# Side-chain replacements in a nanobody against an MftR C-terminal domain-containing protein

The site posed a mixed chemical problem: hydrophobic side chains from helices and loops lay among acidic and basic ones. A binder had to cover the nonpolar surface without burying an unpaired charge or crowding like charges together. The target was an MftR C-terminal domain-containing protein from Actinorhabdospora filicis, possibly one domain of it, and the binder was a 124-residue nanobody. All structures and binding effects described here were predicted by computation, not measured in experiments.

Target sequence: MRELAIEDLRLLIGQRIGLEFVIPVALERLRDDPLSAGDLYPGDLLTAVLRVLATFWKAQPALACQLREILADVTDRPTEIADAIEAFSTGR

Starting nanobody: QVQLQESGGGLVQAGGSLKLSCTASGLTSSRSLLGWFRQIARKKREFVASINVSDGSTNYLDSVKGRFIISRDDAKNTLYLQMNSLKPEDTAVYYCAAIEMVLRGGRDVLYLYWGQGTQVTVSS

The two are predicted to dock like this:
């Protein structure tokens, strides 16, 4: 048995496994530190979350609201994060 | 403590069928995802199928959709994987897995559990 770390959350989200379980926990981690990193780069978890399909967010408006609140505090936006934010914000 | 025990593996000819079982004990939360992963030789484990314990919703690896069926018997705490139209590419060690969401210190945390694996070999 093992508690899932940031990299585990990132991988599960990328494979769309268990999003209804993983996304709420990922958002808790991102609220503490939006640039939390798995194995790839600072913000790679946030990027994975932002690229979740729009159908999930439409079904989960409270979670989408939490993500928008987190984004309000993200001032440092490297290219990959900026691109992912734009994709999420345009209703995707 | 969550314990997972697989059974049902074996040798089968291409086009054949096999049904895997996994008994899951010690699950303390209905906020759980049960699933199957497989490890093809010298590769990382890959997701195959999952079922949400609370609402029964399922998800599948694209290459197994329409051939594999995941199901659960709540009364027996048993997870199944019906594998149909098997191909040599499906040869792997199949693992039962559980993701359990547990409240700890006012936060939701996720735990991952694995079974020991059962070999499935599909001959041409």
């Amino acid at each position: 048995m093992r508690e899932l770390a940031i990299e585990d959350l990132r991988l599960l989200i990328g494979q769309r496994i268990g999003l209804e379980f993983v996304i709420p926990v990922a958002l808790e981690r991102l609220r503490d530190d939006p640039l939390s990193a798995g194995d790839l780069y600072p913000g790679d978890l946030l990027t994975a979350v932002l690229r979740v399909l729009a159908t999930f967010w439409k079904a989960q408006p409270a979670l989408a609201c939490q993500l928008r609140e987190i984004l309000a505090d993200v001032t440092d936006r490297p290219t990959e994060i900026a691109d992912a934010i734009e994709a999420f914000s345009t209703g995707r | 403590q969550v314990q997972l025990q697989e059974s049902g593996g074996g040798l089968v000819q291409a086009g054949g069928s096999l049904k895997l079982s996994c008994t899951a004990s010690g699950l303390t939360s209905s906020r759980s995802l049960l699933g199957w992963f497989r490890q093809i030789a010298r590769k990382k484990r890959e997701f195959v199928a999952s079922i949400n314990v609370s609402d029964g919703s399922t998800n599948y690896l694209d290459s197994v959709k329409g051939r594999f069926i995941i199901s659960r018997d709540d009364a027996k705490n048993t997870l199944y994987l019906q594998m149909n139209s098997l191909k040599p590419e499906d040869t792997a060690v199949y693992y039962c897995a559980a993701i359990e969401m547990v409240l700890r210190g006012g936060r939701d945390v996720l735990y991952l559990y694995w079974g020991q694996g059962t070999q499935v070999t599909v001959s041409s």

Residues were numbered sequentially along each chain, not by an antibody scheme. The nanobody's third binding loop, CDR3, supplied most of the starting contacts. Its Leu110 and Leu112 formed backbone hydrogen bonds with target Leu4 and Arg2, while Met101, Leu110 and CDR2 residue Asn52 gathered around target Phe21. Each trial was compared with the baseline, the best design up to that point.

## Trial 1: Arg31Ile and Tyr113Lys

Together, Arg31Ile and Tyr113Lys were predicted to impair binding. In the baseline, the binder's Arg31 in CDR1 only grazed target Phe21, and Tyr113 in CDR3 rested against target Met1. The variant could not be placed reliably on the target. Exchanging a ring for a charged chain beside methionine may have cost nonpolar contact, but the two effects could not be separated.

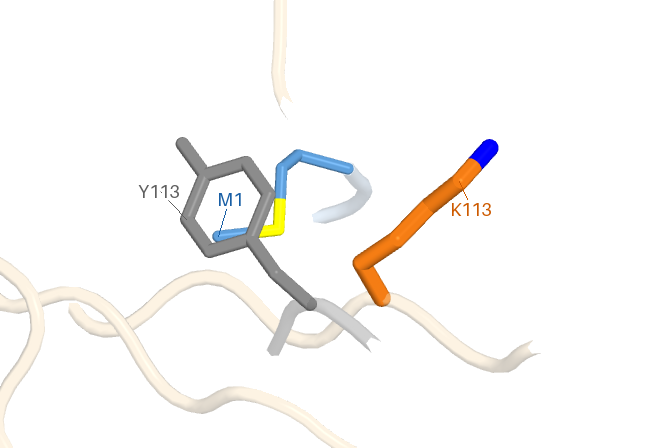
Tyr113Lys beside target Met1, with the old side chain in gray, the new one in orange and the target in blue. Throughout, dashed lines are the polar contacts of just the one model drawn; the text counts only contacts that most of the models share.

## Trial 2: Ser32Val

The modelled interface improved with Ser32Val. This CDR1 position made only glancing contact with target Phe21, both before and after, so the contacts did not explain the gain. A small, branched hydrophobic side chain may have suited the edge of the aromatic patch better than a hydroxyl, or steadied the loop. Val32 entered the baseline.

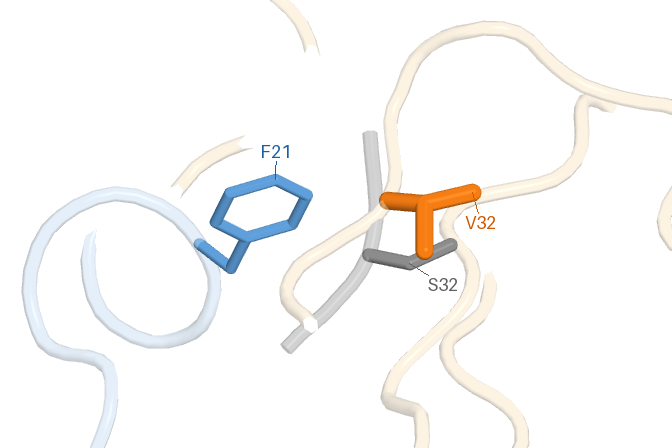
Ser32Val near target Phe21.

## Trial 3: Arg31Ser and Asn52Arg

With Arg31Ser and Asn52Arg, predicted binding was much weaker. The binder's Arg31 had been peripheral to target Phe21, whereas Asn52 had lain directly against it. No dependable model of the complex emerged. A long, charged arginine may have fitted poorly in the asparagine's place, although a contribution from Ser31 could not be excluded.

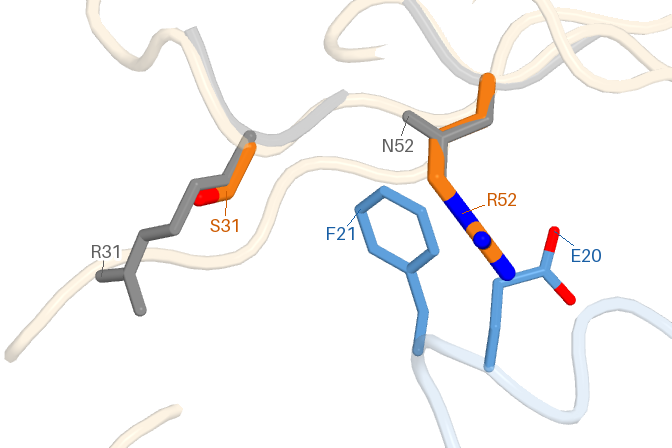
Asn52Arg and Arg31Ser, overlaid on the baseline pose, with target Glu20 and Phe21.

## Trial 4: Asn52Tyr and Met101Phe

Asn52Tyr with Met101Phe was expected to reduce affinity sharply. Both original binder residues touched target Phe21, and the variant had no well-defined binding position. Aromatic rings often pair favorably, but two new rings around one phenylalanine may have needed more room than a compact amide and a flexible methionine.

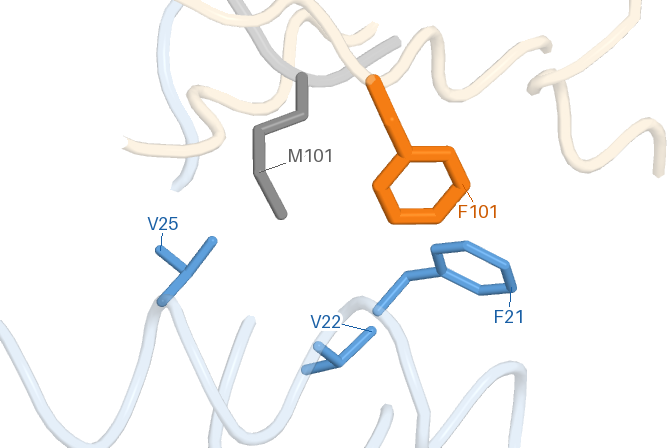
Met101Phe with target Phe21, Val22 and Val25.

## Trial 5: Leu110Asp

The modelled interface deteriorated severely with Leu110Asp alone. The binder's Leu110 had nestled among target Leu4, Phe21, Val22 and Val25 while its backbone bonded to Leu4. With aspartate, the complex could no longer be modelled with confidence. The likely cause was lost hydrophobic packing, compounded by the cost of taking a carboxylate out of water without a partner.

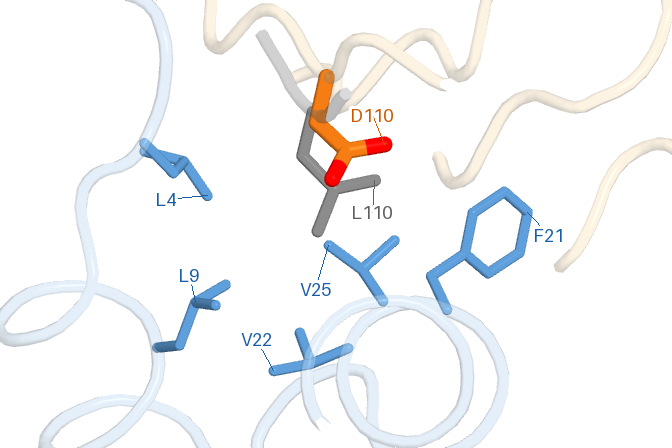
Leu110Asp, overlaid on the baseline pose, with target Leu4, Leu9, Phe21, Val22 and Val25.

## Trial 6: Asn59Ala and Tyr111His

Predicted binding was much stronger with Asn59Ala and Tyr111His. Position 59 in CDR2 had no persistent target contact as either residue. In CDR3, His111 kept the tyrosine's packing against target Met1 and Glu3 and added a hydrogen bond to Glu3. The binder's Arg104 also gained a salt bridge with that glutamate.

The smaller, polar ring may have let both partners reach the carboxylate, though this trial did not isolate its effect. Both replacements were carried forward.

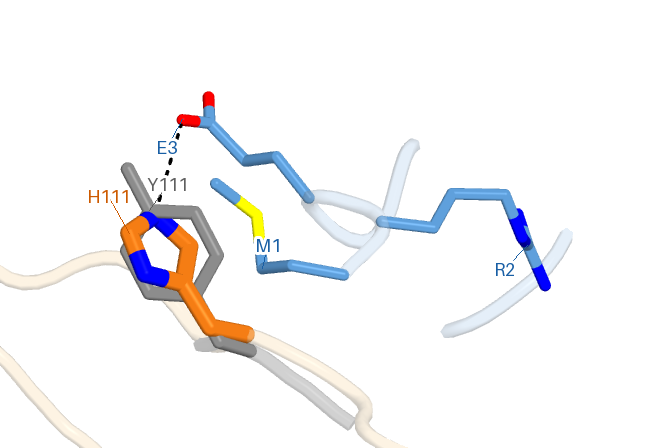
Tyr111His with target Met1, Arg2 and Glu3.

## Trial 7: Leu33Lys and Leu112Phe

The pair Leu33Lys and Leu112Phe was predicted to impair binding greatly. The binder's Leu33 in CDR1 had leaned on target Phe21, and Leu112 had combined packing on target Leu4 with a backbone bond to Arg2. The variant found no reliable placement. Either a charge beside the phenylalanine or extra bulk beside the paired backbones could have been responsible.

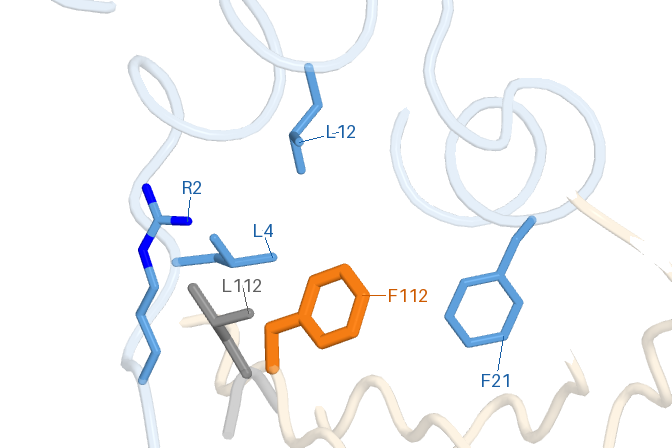
Leu112Phe with target Arg2, Leu4, Leu12 and Phe21.

## Trial 8: Arg107Tyr and Asp108Tyr

Arg107Tyr and Asp108Tyr together were expected to enhance affinity. In CDR3, Arg107 had formed a salt bridge with target Asp32 but also pressed against the similarly charged target Arg29. Asp108 had made a backbone hydrogen bond to target Glu28 while bringing two negative charges close together.

Afterwards, Tyr107 only brushed Glu28 and Arg29, whereas Tyr108 packed against Glu28 and made backbone hydrogen bonds to both. Relief of repulsion and the new contacts apparently outweighed the loss of the salt bridge and of the hydrogen bond from binder His111 to target Glu3. Both tyrosines joined the baseline.

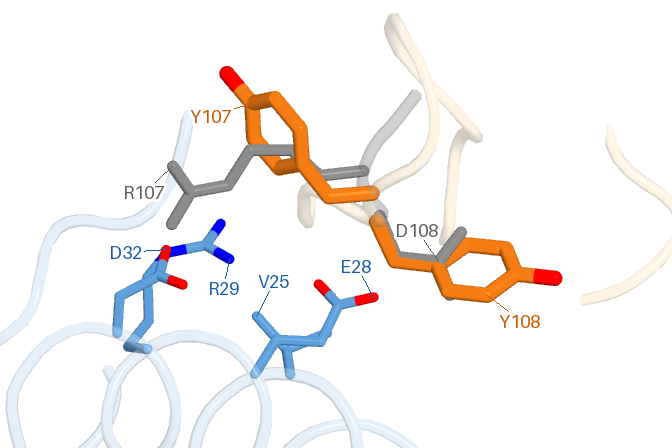
Asp108Tyr and Arg107Tyr with target Val25, Glu28, Arg29 and Asp32.

## Trial 9: Ser57His and Ala59Asn

Predicted binding was essentially unchanged by Ser57His and Ala59Asn. In CDR2, histidine merely skimmed target Glu20, as serine had, and restoring Asn59 created no lasting contact. Both positions seemed too peripheral to matter much, and the baseline was kept.

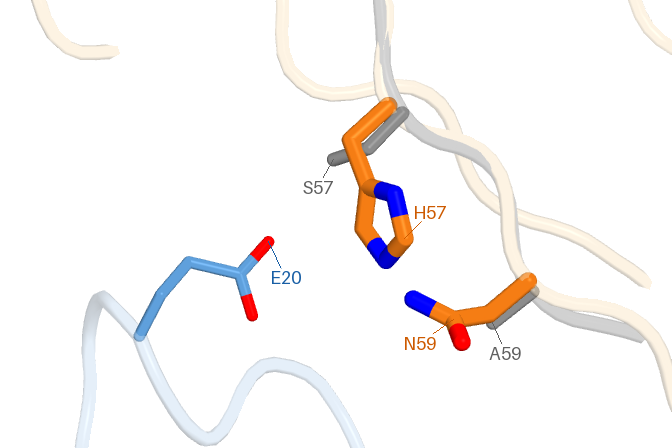
Ser57His and Ala59Asn with target Glu20.

## Trial 10: Ser57His

Ser57His alone left the modelled interface about the same and was not adopted. Contact with target Glu20 remained marginal. Comparison with trial 9 suggested that the binder's position 59 was indifferent to alanine or asparagine, which made Tyr111His the likelier source of the gain in trial 6.

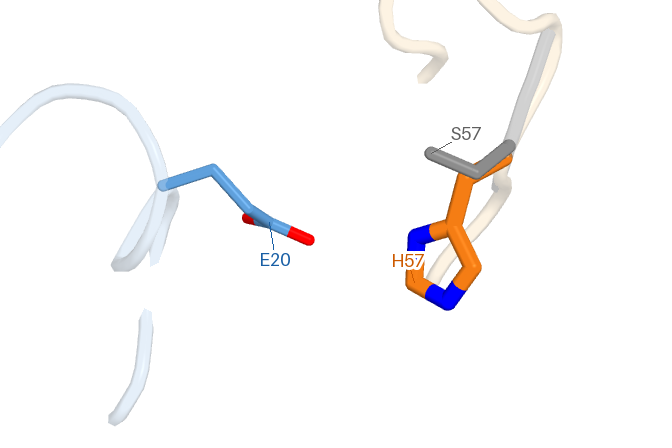
Ser57His near target Glu20.

## Trial 11: Leu33Pro and Tyr113Arg

Combining Leu33Pro with Tyr113Arg was expected to reduce affinity drastically. The original binder side chains had covered target Phe21 and Met1, respectively, and the variant's placement was uncertain. Proline may have distorted CDR1, while arginine, like lysine in trial 1, put a charge beside the methionine. Neither effect was isolated.

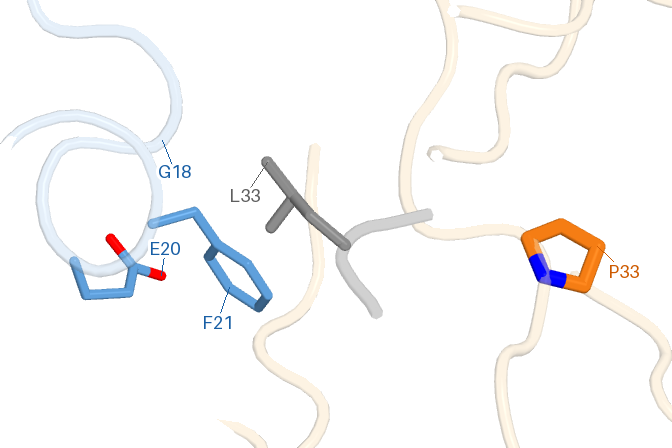
Leu33Pro, overlaid on the baseline pose, with target Gly18, Glu20 and Phe21.

## Trial 12: Val32Met and Tyr113Met

With Val32Met and Tyr113Met, the modelled interface deteriorated markedly. The binder's Met32 still only grazed target Phe21, and Met113 still lay against target Met1, so the contacts offered no clear explanation. Hydrophobicity alone seemed insufficient, and the shape of the compact valine or the flat tyrosine may have mattered.

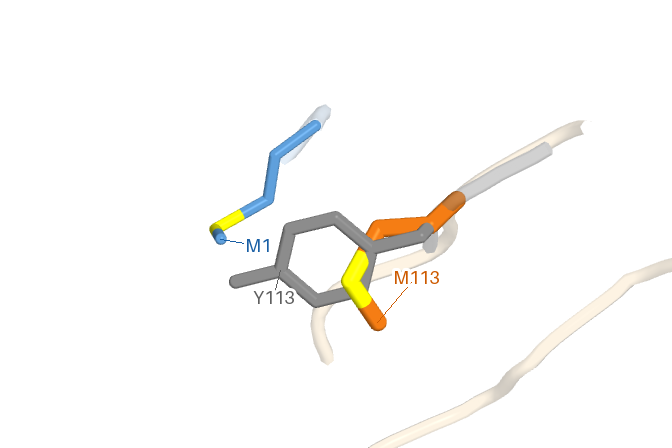
Tyr113Met beside target Met1.

## Trial 13: Asn52Val and Tyr107Glu

Asn52Val and Tyr107Glu gave weaker predicted binding. The binder's Val52 maintained contact with target Phe21. Glu107 went beyond the tyrosine's light touch, packing against target Arg29 and forming a salt bridge with it, but it also approached the acidic Glu28 and Asp32. Repulsion may have offset the attraction, though the loss could also have come from Val52.

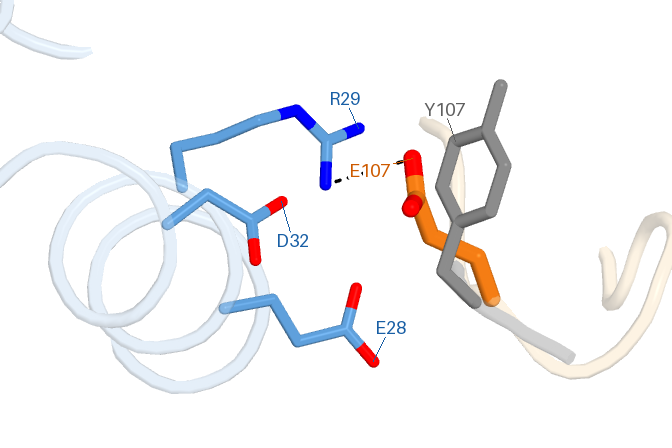
Tyr107Glu with target Glu28, Arg29 and Asp32.

## Trial 14: Asn52Leu and Tyr107Val

Asn52Leu with Tyr107Val was predicted to impair binding substantially. The binder's Leu52 stayed against target Phe21, and Val107 retained only a faint contact with target Glu28. Elsewhere, binder Ile99 gained packing on target Leu4 and Phe21, but Leu110 lost target Val22, and binder Asp55 came near the like charge of target Glu20. These shifts suggested a less favorable seating of the nanobody.

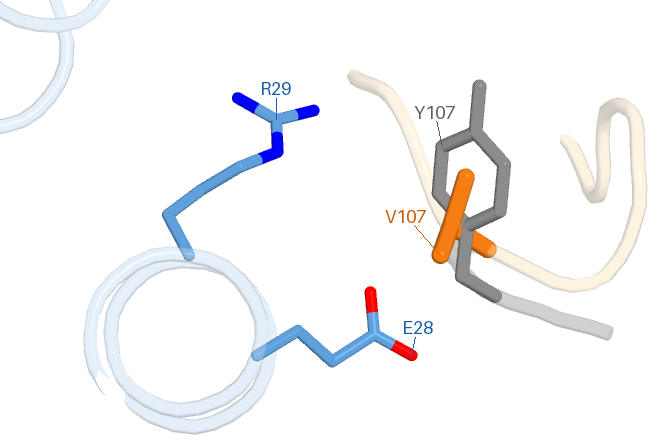
Tyr107Val with target Glu28 and Arg29.

## Trial 15: Asn52Lys and Leu110Phe

Predicted binding was far weaker with Asn52Lys and Leu110Phe. Both original binder residues had touched target Phe21, with Leu110 also reaching Leu4, Val22 and Val25. No trustworthy bound arrangement was obtained. Phenylalanine may have overfilled the leucine's space, or lysine may have been unsuitable beside the target's ring.

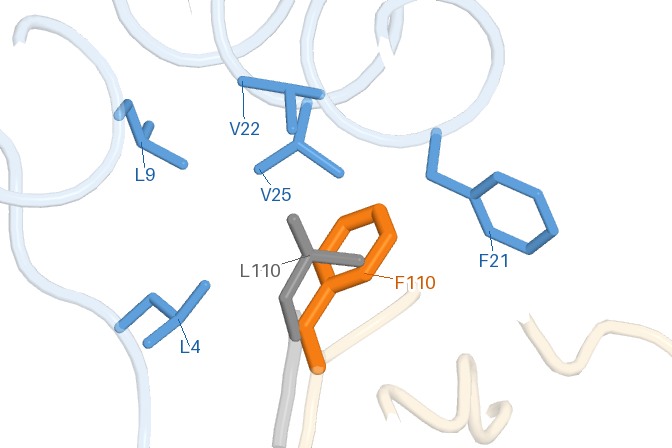
Leu110Phe, overlaid on the baseline pose, with target Leu4, Leu9, Phe21, Val22 and Val25.

## Trial 16: Val32His

On its own, Val32His was expected to reduce affinity considerably. Histidine touched target Phe21 as lightly as valine had, but the binder's Leu110 lost its packing on that ring. The larger, more polar side chain may therefore have acted indirectly, by disturbing neighboring loops. This fitted the preference for valine in trials 2 and 12.

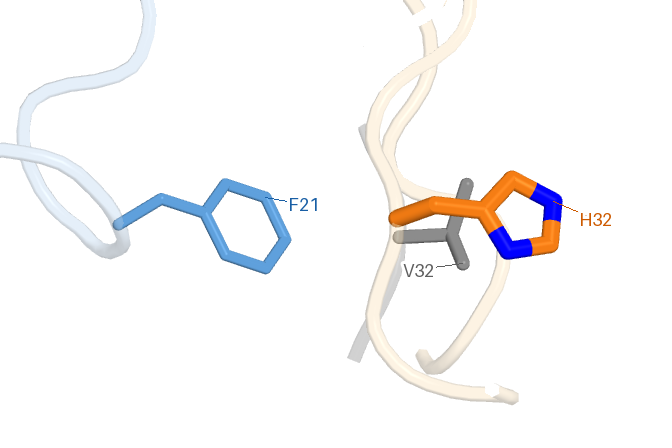
Val32His near target Phe21.

## Trial 17: Asn52Leu

The modelled interface deteriorated with Asn52Leu alone. Leucine kept the contact with target Phe21, while binder Leu33 gained target Gly18 and Ile99 gained target Leu4. As in trial 14, however, Leu110 lost target Val22 and binder Asp55 approached target Glu20, which tied those shifts to Leu52. The added packing apparently did not compensate. The larger loss in trial 14 suggested that Tyr107Val had carried a further cost.

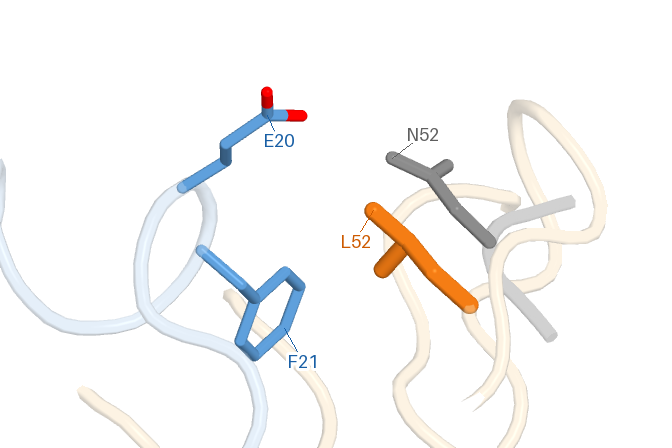
Asn52Leu with target Glu20 and Phe21.

## Trial 18: Asn52Phe and Tyr113Ala

Asn52Phe and Tyr113Ala were predicted to impair binding heavily. The new side chains still met target Phe21 and Met1, respectively, and binder Val2 and Ile99 picked up contacts with target Met1 and Leu12. Binder Asp55 again drew close to target Glu20. That repulsion, or alanine's smaller covering surface, may have contributed to the loss.

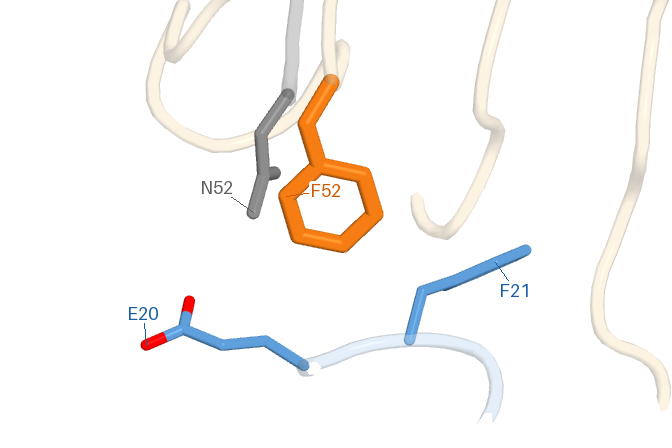
Asn52Phe with target Glu20 and Phe21.

## Trial 19: Tyr107His

Tyr107His made no appreciable difference to predicted binding and was not retained. The binder's histidine brushed target Glu28 and Asp32, where tyrosine had brushed Glu28 and Arg29. Either largely uncharged ring appeared acceptable at this lightly engaged position.

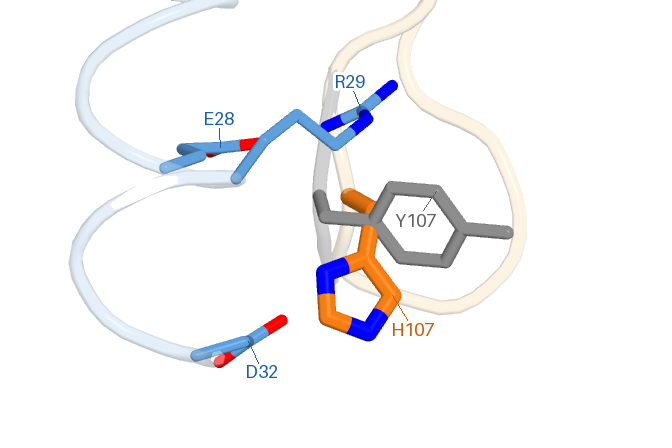
Tyr107His with target Glu28, Arg29 and Asp32.

## The resulting design

The best design came from trial 8 and carried Ser32Val, Asn59Ala, Arg107Tyr, Asp108Tyr and Tyr111His. Its interface was modelled with confidence, and its predicted binding was much stronger than that of the starting nanobody.

Final sequence: QVQLQESGGGLVQAGGSLKLSCTASGLTSSRVLLGWFRQIARKKREFVASINVSDGSTAYLDSVKGRFIISRDDAKNTLYLQMNSLKPEDTAVYYCAAIEMVLRGGYYVLHLYWGQGTQVTVSS

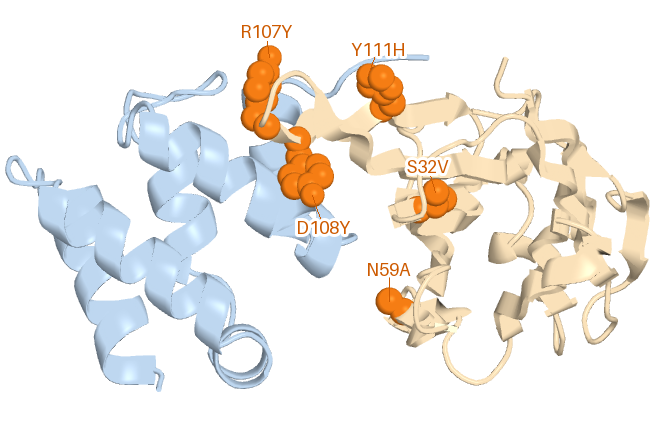
The final complex, with the target in pale blue, the binder in pale orange and side chains that differ from the start as orange spheres.

## What the predictions favored at this site

The predictions favored a CDR3 whose backbone paired with target Arg2 and Leu4, with leucines at binder positions 110 and 112. Leu110 occupied the hydrophobic center, where aspartate was strongly disfavored. Phenylalanine at either position fared poorly, though only tested alongside other replacements.

Around target Phe21, the preferred binder residues were Leu33, Asn52 and Met101, with a compact Val32 at the edge, while framework Phe47 covered target Ile17. Every variant that altered Asn52 was predicted to bind more weakly, although only leucine was tested alone. Added bulk or charge around this ring was best avoided.

At the target's N-terminus, the models favored binder Val109 and His111 beside Glu3, and Tyr113 against Met1, though Tyr113 was never replaced alone. Facing target Glu28, Arg29 and Asp32, they favored tyrosine at binder position 108 and tyrosine or histidine at 107. Either charge at 107 gained a salt bridge only by approaching a like charge, so neutral rings appeared to suit this mixed patch better. Binder positions 57 and 59 mattered little among the residues tried.